Mutating an antibody Fv against an HMA domain-containing protein

The target is an HMA domain-containing protein: MSRIYHVYALSDRLKAKRIEGEIAKVDGVKDIRISEDLNEMNIEVDTGKISAVMERVVNICSRISYGCEVKYKFI

The starting Fv, with its heavy chain (HC) and light chain (LC) each numbered sequentially, is: VH: EVQLQQSGAELVRPGASVKLSCKASGYTFTDSNIHWVKQTPVHGLEWIGAIDPEYGLTVYNQKFKGKATLTADISSTTAYMELRSLTSEDSAVYFCISLIYGEPNDYWGQGTTLTVSS VL: DIVMTQSPSSLAVSAGEKVTLSCKSSQSLVLKSNGINALAWYQQKPGLSPTLLIYWGSKRHSGVPDRFTGSGSGTDFTLTITSVQAEDLAVYYCKQDLDLATFGGGTKLEIK

Here is the predicted structure of the unmutated complex.
Amino acid sequence: MSRIYHVYALSDRLKAKRIEGEIAKVDGVKDIRISEDLNEMNIEVDTGKISAVMERVVNICSRISYGCEVKYKFI
Amino acid sequence: EVQLQQSGAELVRPGASVKLSCKASGYTFTDSNIHWVKQTPVHGLEWIGAIDPEYGLTVYNQKFKGKATLTADISSTTAYMELRSLTSEDSAVYFCISLIYGEPNDYWGQGTTLTVSS
Amino acid sequence: DIVMTQSPSSLAVSAGEKVTLSCKSSQSLVLKSNGINALAWYQQKPGLSPTLLIYWGSKRHSGVPDRFTGSGSGTDFTLTITSVQAEDLAVYYCKQDLDLATFGGGTKLEIK
């Protein structure tokens, strides 16, 4: 299942690529893309794994990019 | 203590290539991006590009594509910049900069002076 | 490309005076996601490497004296030094890192 998140405080394209690469290694992640404007990410996750995956995603983002946060985008 | 130690001054002929080095210590090298900057009296500081050592990913200022090539060696914690087809316009001080993940600060090497003399 | 323009190119002042340095960008440097300005100020003393003074437009880096103040938003940014000291002799650069990175041309500050 795919989920879209708002990404905050990410301006560095190289860090964005690093974040995508690290998230792609997380168990249960099928696909990950950060938008070209760096404001959104789309994550495709195995059914039943979204909570564990998102804990890892939040940690990865804040570790790589100072102050970077992700929040679920309500559609 | 975070340190970036750059290679020594270079005197080279036009048309040659040079490979400058930047040895990092005091932190986990793969938890950083390494940037390179050129400094001249005329243009001041010009950003050249950056590398992610873990993934080998690079980004370049369009002005320096074809001139500069950025590489990194994780085992020696060293970043490199090769400048090709040297001309007098390439004479400058070159800095490497580490942007360590999770920090707002950047760490600058001491600079390497390159002189291209005919 | 985002163009960064600094002014003046140089100035000389007496110790204790207030100085104001300008940095203007060709595009807004505001991150739309959170309103942070992707602008930093650097100090380069003679013969040394640049050091970070201000990031995010106005946040003072650790250890930077409080006489250094960054202000402004969007395209217009200012570095203010409220009581210039002899050790403030340097070239000051602004840098955007919203899209890649671009430095301004620098402002040379001299102390009379």

All structures and binding effects here are predictions from modelled interfaces, not measurements.

In the first round, the HC L57→A variant is predicted to bind about as tightly as the parent sequence. The leucine, in CDR-H2, rests against target K17, whereas alanine only grazes K17 and L14. That packing seems to contribute little, and the parent stays unchanged.

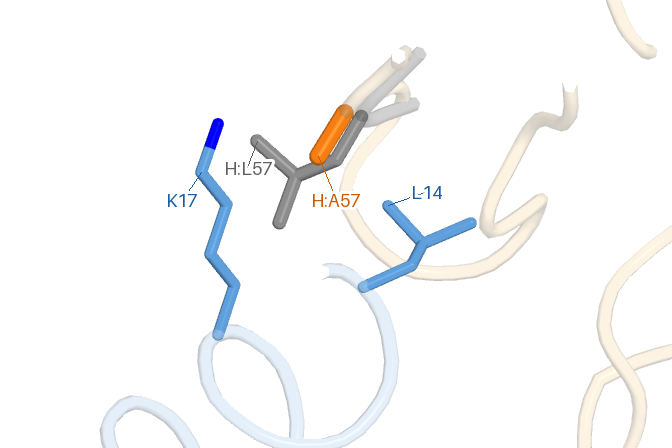
HC L57→A beside target L14 and K17, with the old side chain gray, the new one orange and target residues blue. The close-ups each come from a single predicted structure, whose polar contacts are dashed; some don't hold up in repeat predictions, and the text doesn't count them.

The binder bearing HC D52→G/Y55→F is predicted to underperform the parent by a wide margin. In CDR-H2, D52 forms a salt bridge with target R18 and touches L14. HC Y55 lies against target R18 and G21 and hydrogen-bonds to E22, K25 and the G21 backbone. The mutations remove a carboxylate and a hydroxyl together, and no reliable pose emerges, so the blame cannot be divided.

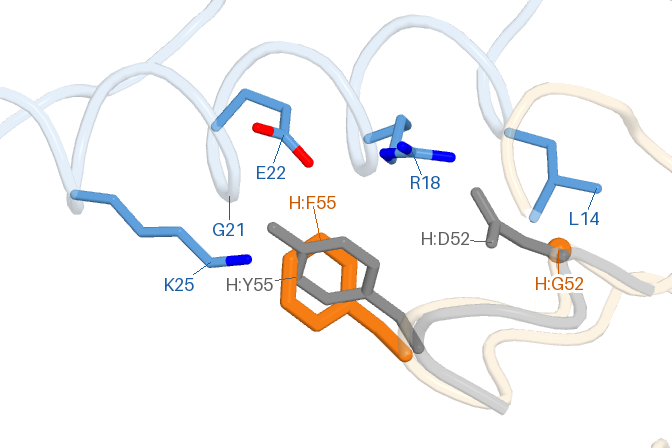
HC D52→G/Y55→F with target L14, R18, G21, E22 and K25.

The HC Y55→K variant's engagement with the target likely fades sharply, and its placement is also uncertain. Lysine could in principle pair with target E22, but it lacks a flat ring to cover G21 and brings positive charge toward R18 and K25, which may explain the loss.

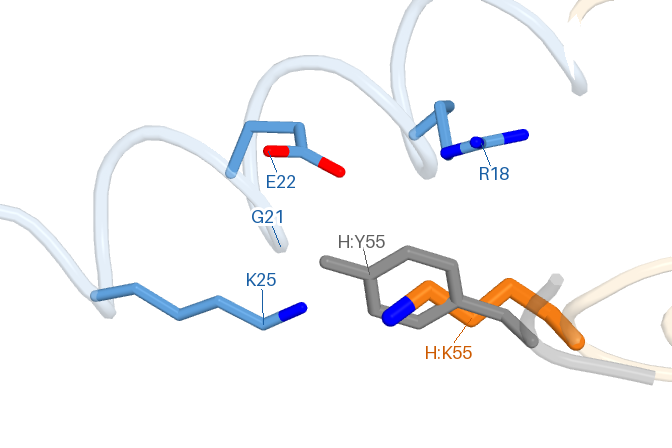
HC Y55→K with target R18, G21, E22 and K25.

According to the prediction, HC E54→L makes the binder better at holding the target. Both side chains lean on target R18, whose hydrocarbon stem suits a leucine. The glutamate made no salt bridge there and may have been repelled by nearby target E22, so shedding its charge plausibly helps. This variant becomes the parent sequence.

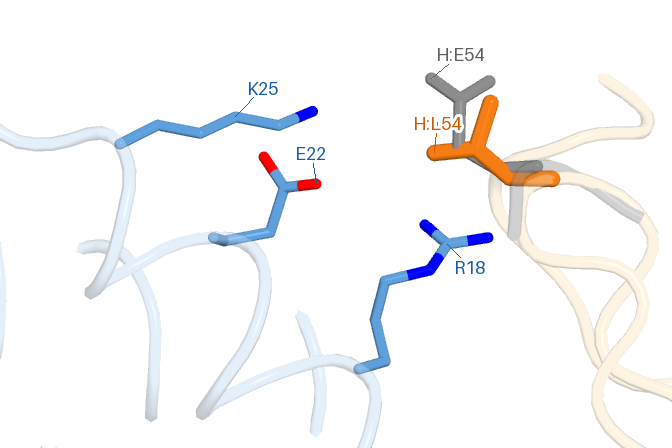
HC E54→L with target R18, E22 and K25.

With HC Y101→F, the complex is expected to be about as tight as the parent's. Either ring at this CDR-H3 position nestles against target K15, R18 and I64, so the hydroxyl appears dispensable. LC L100 loses touch with target R13 at no evident cost. The tyrosine is kept.

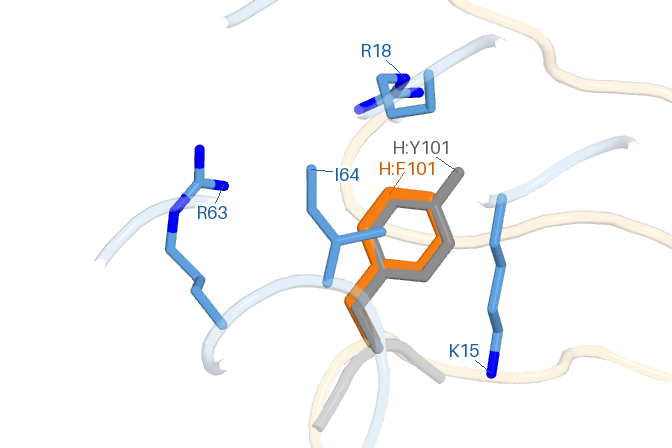
HC Y101→F with target K15, R18, R63 and I64.

The binder bearing HC L99→D outperforms the parent in the prediction. This CDR-H3 leucine only brushed target D12, while aspartate forms a salt bridge with K15. The new pairing apparently outweighs the repulsion expected from sitting near D12. Elsewhere, LC L31 meets target A9 and LC L100 leaves R13. The mutation is carried forward.

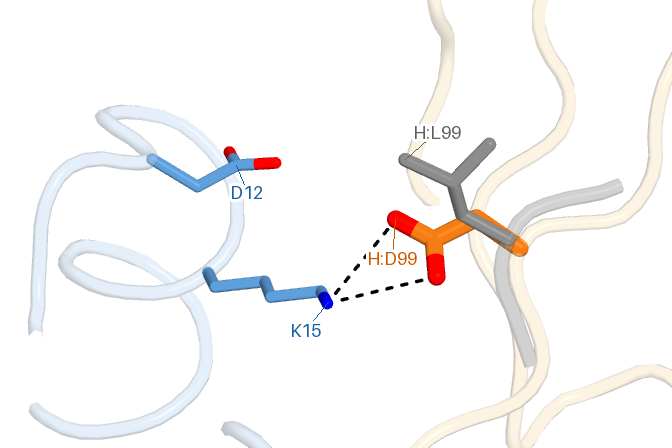
HC L99→D with target D12 and K15.

The LC N34→S variant's engagement with the target likely intensifies. In CDR-L1, asparagine lay against target A9, and the smaller serine sits against Y8. Its neighbours adjust: LC I36 now reaches A9, and LC S33 trades a hydrogen bond to the A9 backbone for bonds to target N39 and the V7 backbone. The benefit may come from how the whole loop settles. S34 joins the parent sequence.

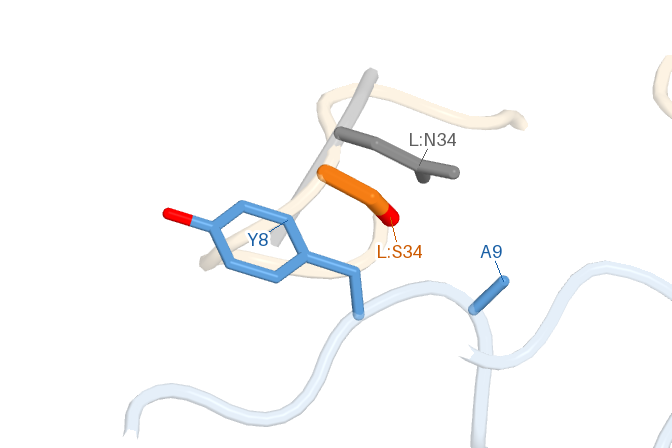
LC N34→S with target Y8 and A9.

Tried on this updated parent, HC Y101→F is predicted to make the binder no better or worse at holding the target. This time the tyrosine has a hydrogen bond to target R18 to lose, but phenylalanine preserves the packing on K15, R18 and I64, and LC S34 gains a bond to the target A9 backbone. The ring again seems to matter more than its hydroxyl, and the parent stands.

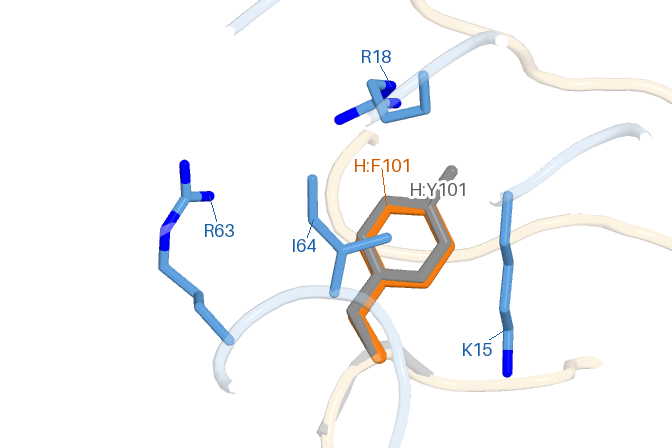
HC Y101→F in the updated parent, with target K15, R18, R63 and I64.

The LC L98→Y/A101→S variant is modelled as binding more tightly than the parent. Both positions lie in CDR-L3, where residue 98 only skims target S11 before and after, and residue 101 has no consistent contact. LC S33 shifts its hydrogen bonding with target N39 toward the backbone. The contacts do not explain the gain, and neither mutation can be credited alone. Both are carried forward.

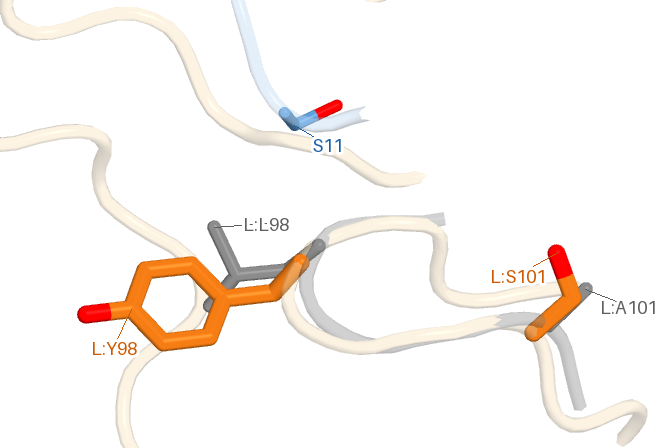
LC L98→Y/A101→S near target S11.

The binder bearing HC Y101→A/LC S34→P is expected to fall far short of the parent. Alanine still touches target I64 but gives up K15 and R18. Proline loses the serine's contact with target Y8 and its bond to the A9 backbone. LC S33 also lets go of target N39, and HC Y55 of the G21 backbone, although LC K32 picks up H6 and Y8. The missing ring and a stiffened CDR-L1 could each contribute, and both mutations are dropped.

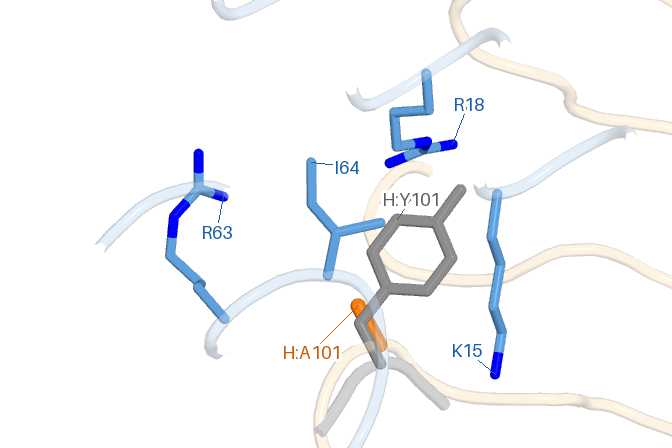
HC Y101→A with target K15, R18, R63 and I64.

The HC D52→Y/L54→W variant's engagement likely weakens greatly, and no dependable pose is found. Both original residues contact target R18, through a salt bridge and through packing respectively. Their bulky replacements remove the charge pairing and may crowd the target helix, though their separate effects are unknown.

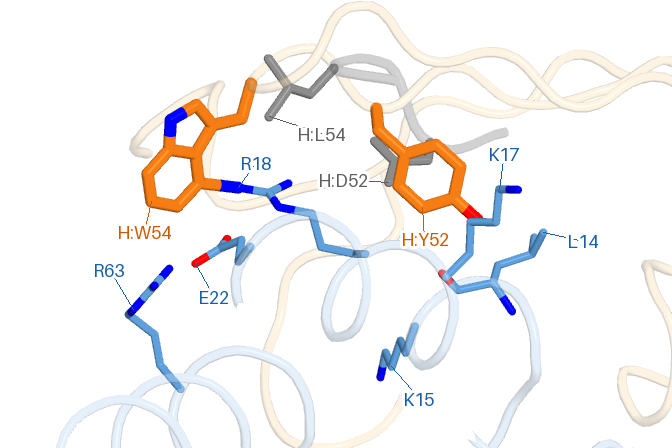
HC D52→Y/L54→W with target L14, K15, K17, R18, E22 and R63.

According to the prediction, HC D99→L/G102→S makes the binder much worse at holding the target. Restoring leucine breaks the salt bridge to target K15, undoing an earlier gain. HC G102 makes backbone-to-backbone hydrogen bonds with target R63 and I64, whereas serine merely rests on R63, perhaps because it cannot match glycine's conformation or close approach. HC Y55 also loses its bond to the target G21 backbone. The serine's share of the loss is not isolated.

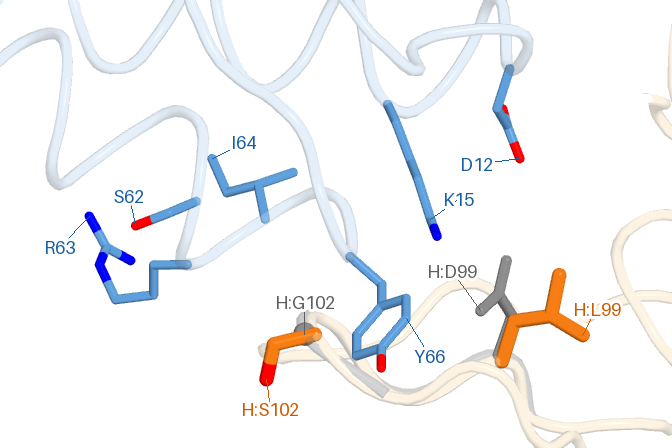
HC D99→L/G102→S with target D12, K15, S62, R63, I64 and Y66.

The complex with the HC T30→V variant is computed to be about as tight as the parent's. This CDR-H1 position hydrogen-bonds to target R18 through its backbone, which valine does equally well. Such a contact can survive a change of side chain, and the threonine is retained.

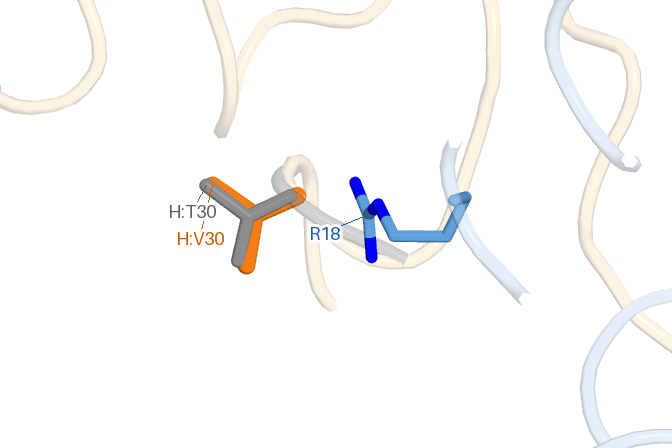
HC T30→V with target R18.

The binder bearing LC W56→F is predicted to perform far below the parent. The CDR-L2 tryptophan spans target Y66 and G67, but the smaller ring reaches only Y66. Losses spread further: LC I36 leaves target A9, LC S33 drops its bond to the N39 backbone, and HC Y55 its bond to the G21 backbone. The broad indole may therefore help seat the whole Fv, and it stays.

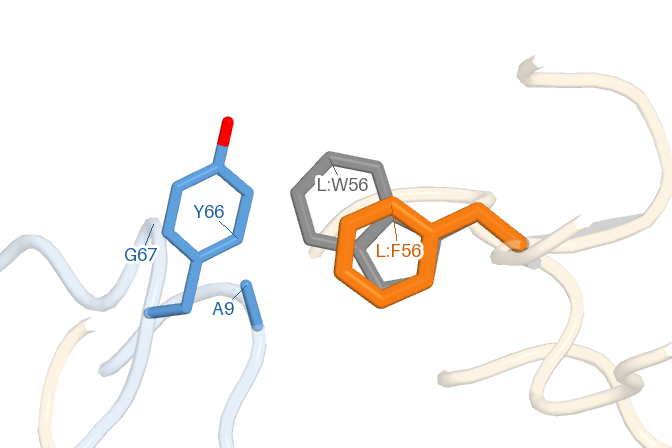
LC W56→F with target A9, Y66 and G67.

The HC P104→Y/LC D97→Q variant's engagement likely holds steady. Tyrosine in CDR-H3 lies against target Y66 as proline did. Glutamine in CDR-L3 keeps the backbone hydrogen bond to target S11 and adds a side-chain bond to D12. An extra bond need not bring a net gain, since polar groups must shed water to form it. Neither mutation is adopted.

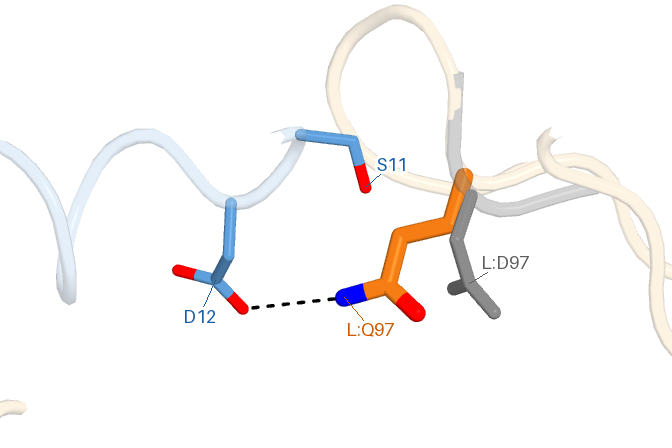
LC D97→Q with target S11 and D12.

LC S33→N/S34→Y is predicted to leave the binder's hold on the target about the same. Asparagine stays against target Y8 but loses the bonds to N39, and tyrosine makes no lasting contact, giving up Y8 and the A9 backbone. The contacts do not explain this tolerance, which cautions against treating these CDR-L1 hydrogen bonds as essential. The serines remain.

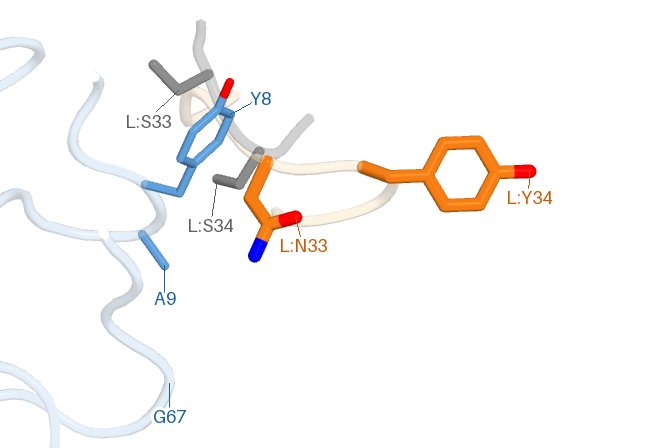
LC S33→N/S34→Y with target Y8, A9 and G67, the old binder laid onto the new pose.

The HC D52→S variant is expected to bind less tightly than the parent. Serine touches target L14 but cannot form the salt bridge with R18, which pairs with HC D31 instead. HC Y55 meanwhile loses its hold on target G21 and E22. This suggests that D52 both anchors R18 and helps position CDR-H2, so the aspartate is kept.

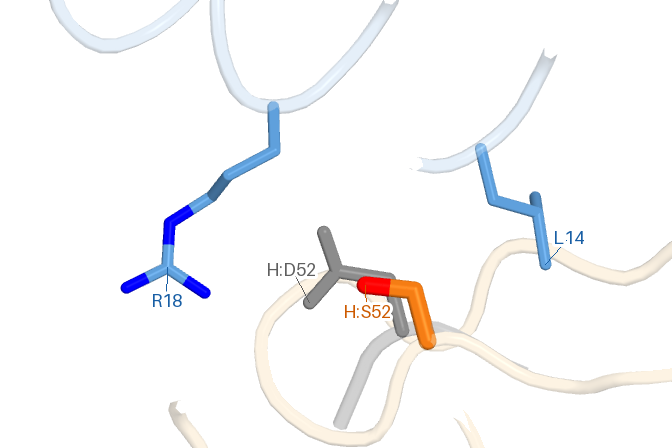
HC D52→S with target L14 and R18.

The best design overall carries HC E54→L/L99→D and LC N34→S/L98→Y/A101→S. It has a confidently modelled interface and is predicted to bind far better than the starting Fv: VH: EVQLQQSGAELVRPGASVKLSCKASGYTFTDSNIHWVKQTPVHGLEWIGAIDPLYGLTVYNQKFKGKATLTADISSTTAYMELRSLTSEDSAVYFCISDIYGEPNDYWGQGTTLTVSS VL: DIVMTQSPSSLAVSAGEKVTLSCKSSQSLVLKSSGINALAWYQQKPGLSPTLLIYWGSKRHSGVPDRFTGSGSGTDFTLTITSVQAEDLAVYYCKQDYDLSTFGGGTKLEIK

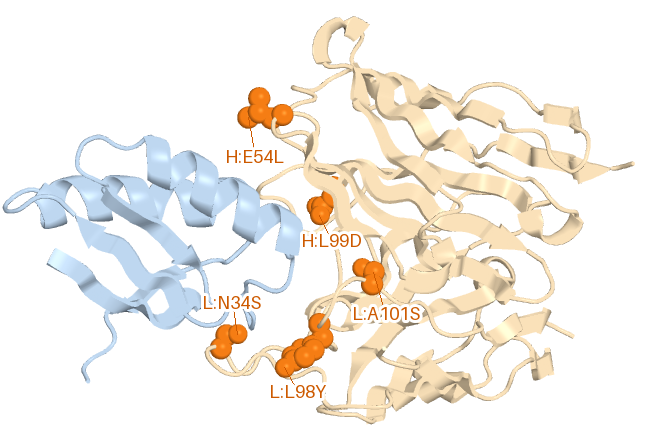
The final complex, with the target pale blue, the binder pale orange and side chains that differ from the start as orange spheres.

Against this target, the predictions favor a binder that meets the basic helix face with well-placed acids: HC D52 for target R18 and HC D99 for K15. Packing around these pairs comes from leucine in preference to glutamate at HC 54, tyrosine at HC 55 over target G21, and either tyrosine or phenylalanine at HC 101. Tryptophan is favored at LC 56 to cover target Y66 and G67, and glycine is the safer choice at HC 102, against the R63 and I64 backbone. Serine is preferred to asparagine at LC 34, though that loop has some latitude, and LC Y98 and S101 are supported only as a pair. HC 30 and 57 tolerate the substitutions tried, as do HC 104 and LC 97 together.

The predictions argue against removing either acid, placing lysine at HC 55 or shrinking LC W56. They also disfavor bulky aromatics at both HC 52 and 54, and alanine at HC 101 combined with proline at LC 34.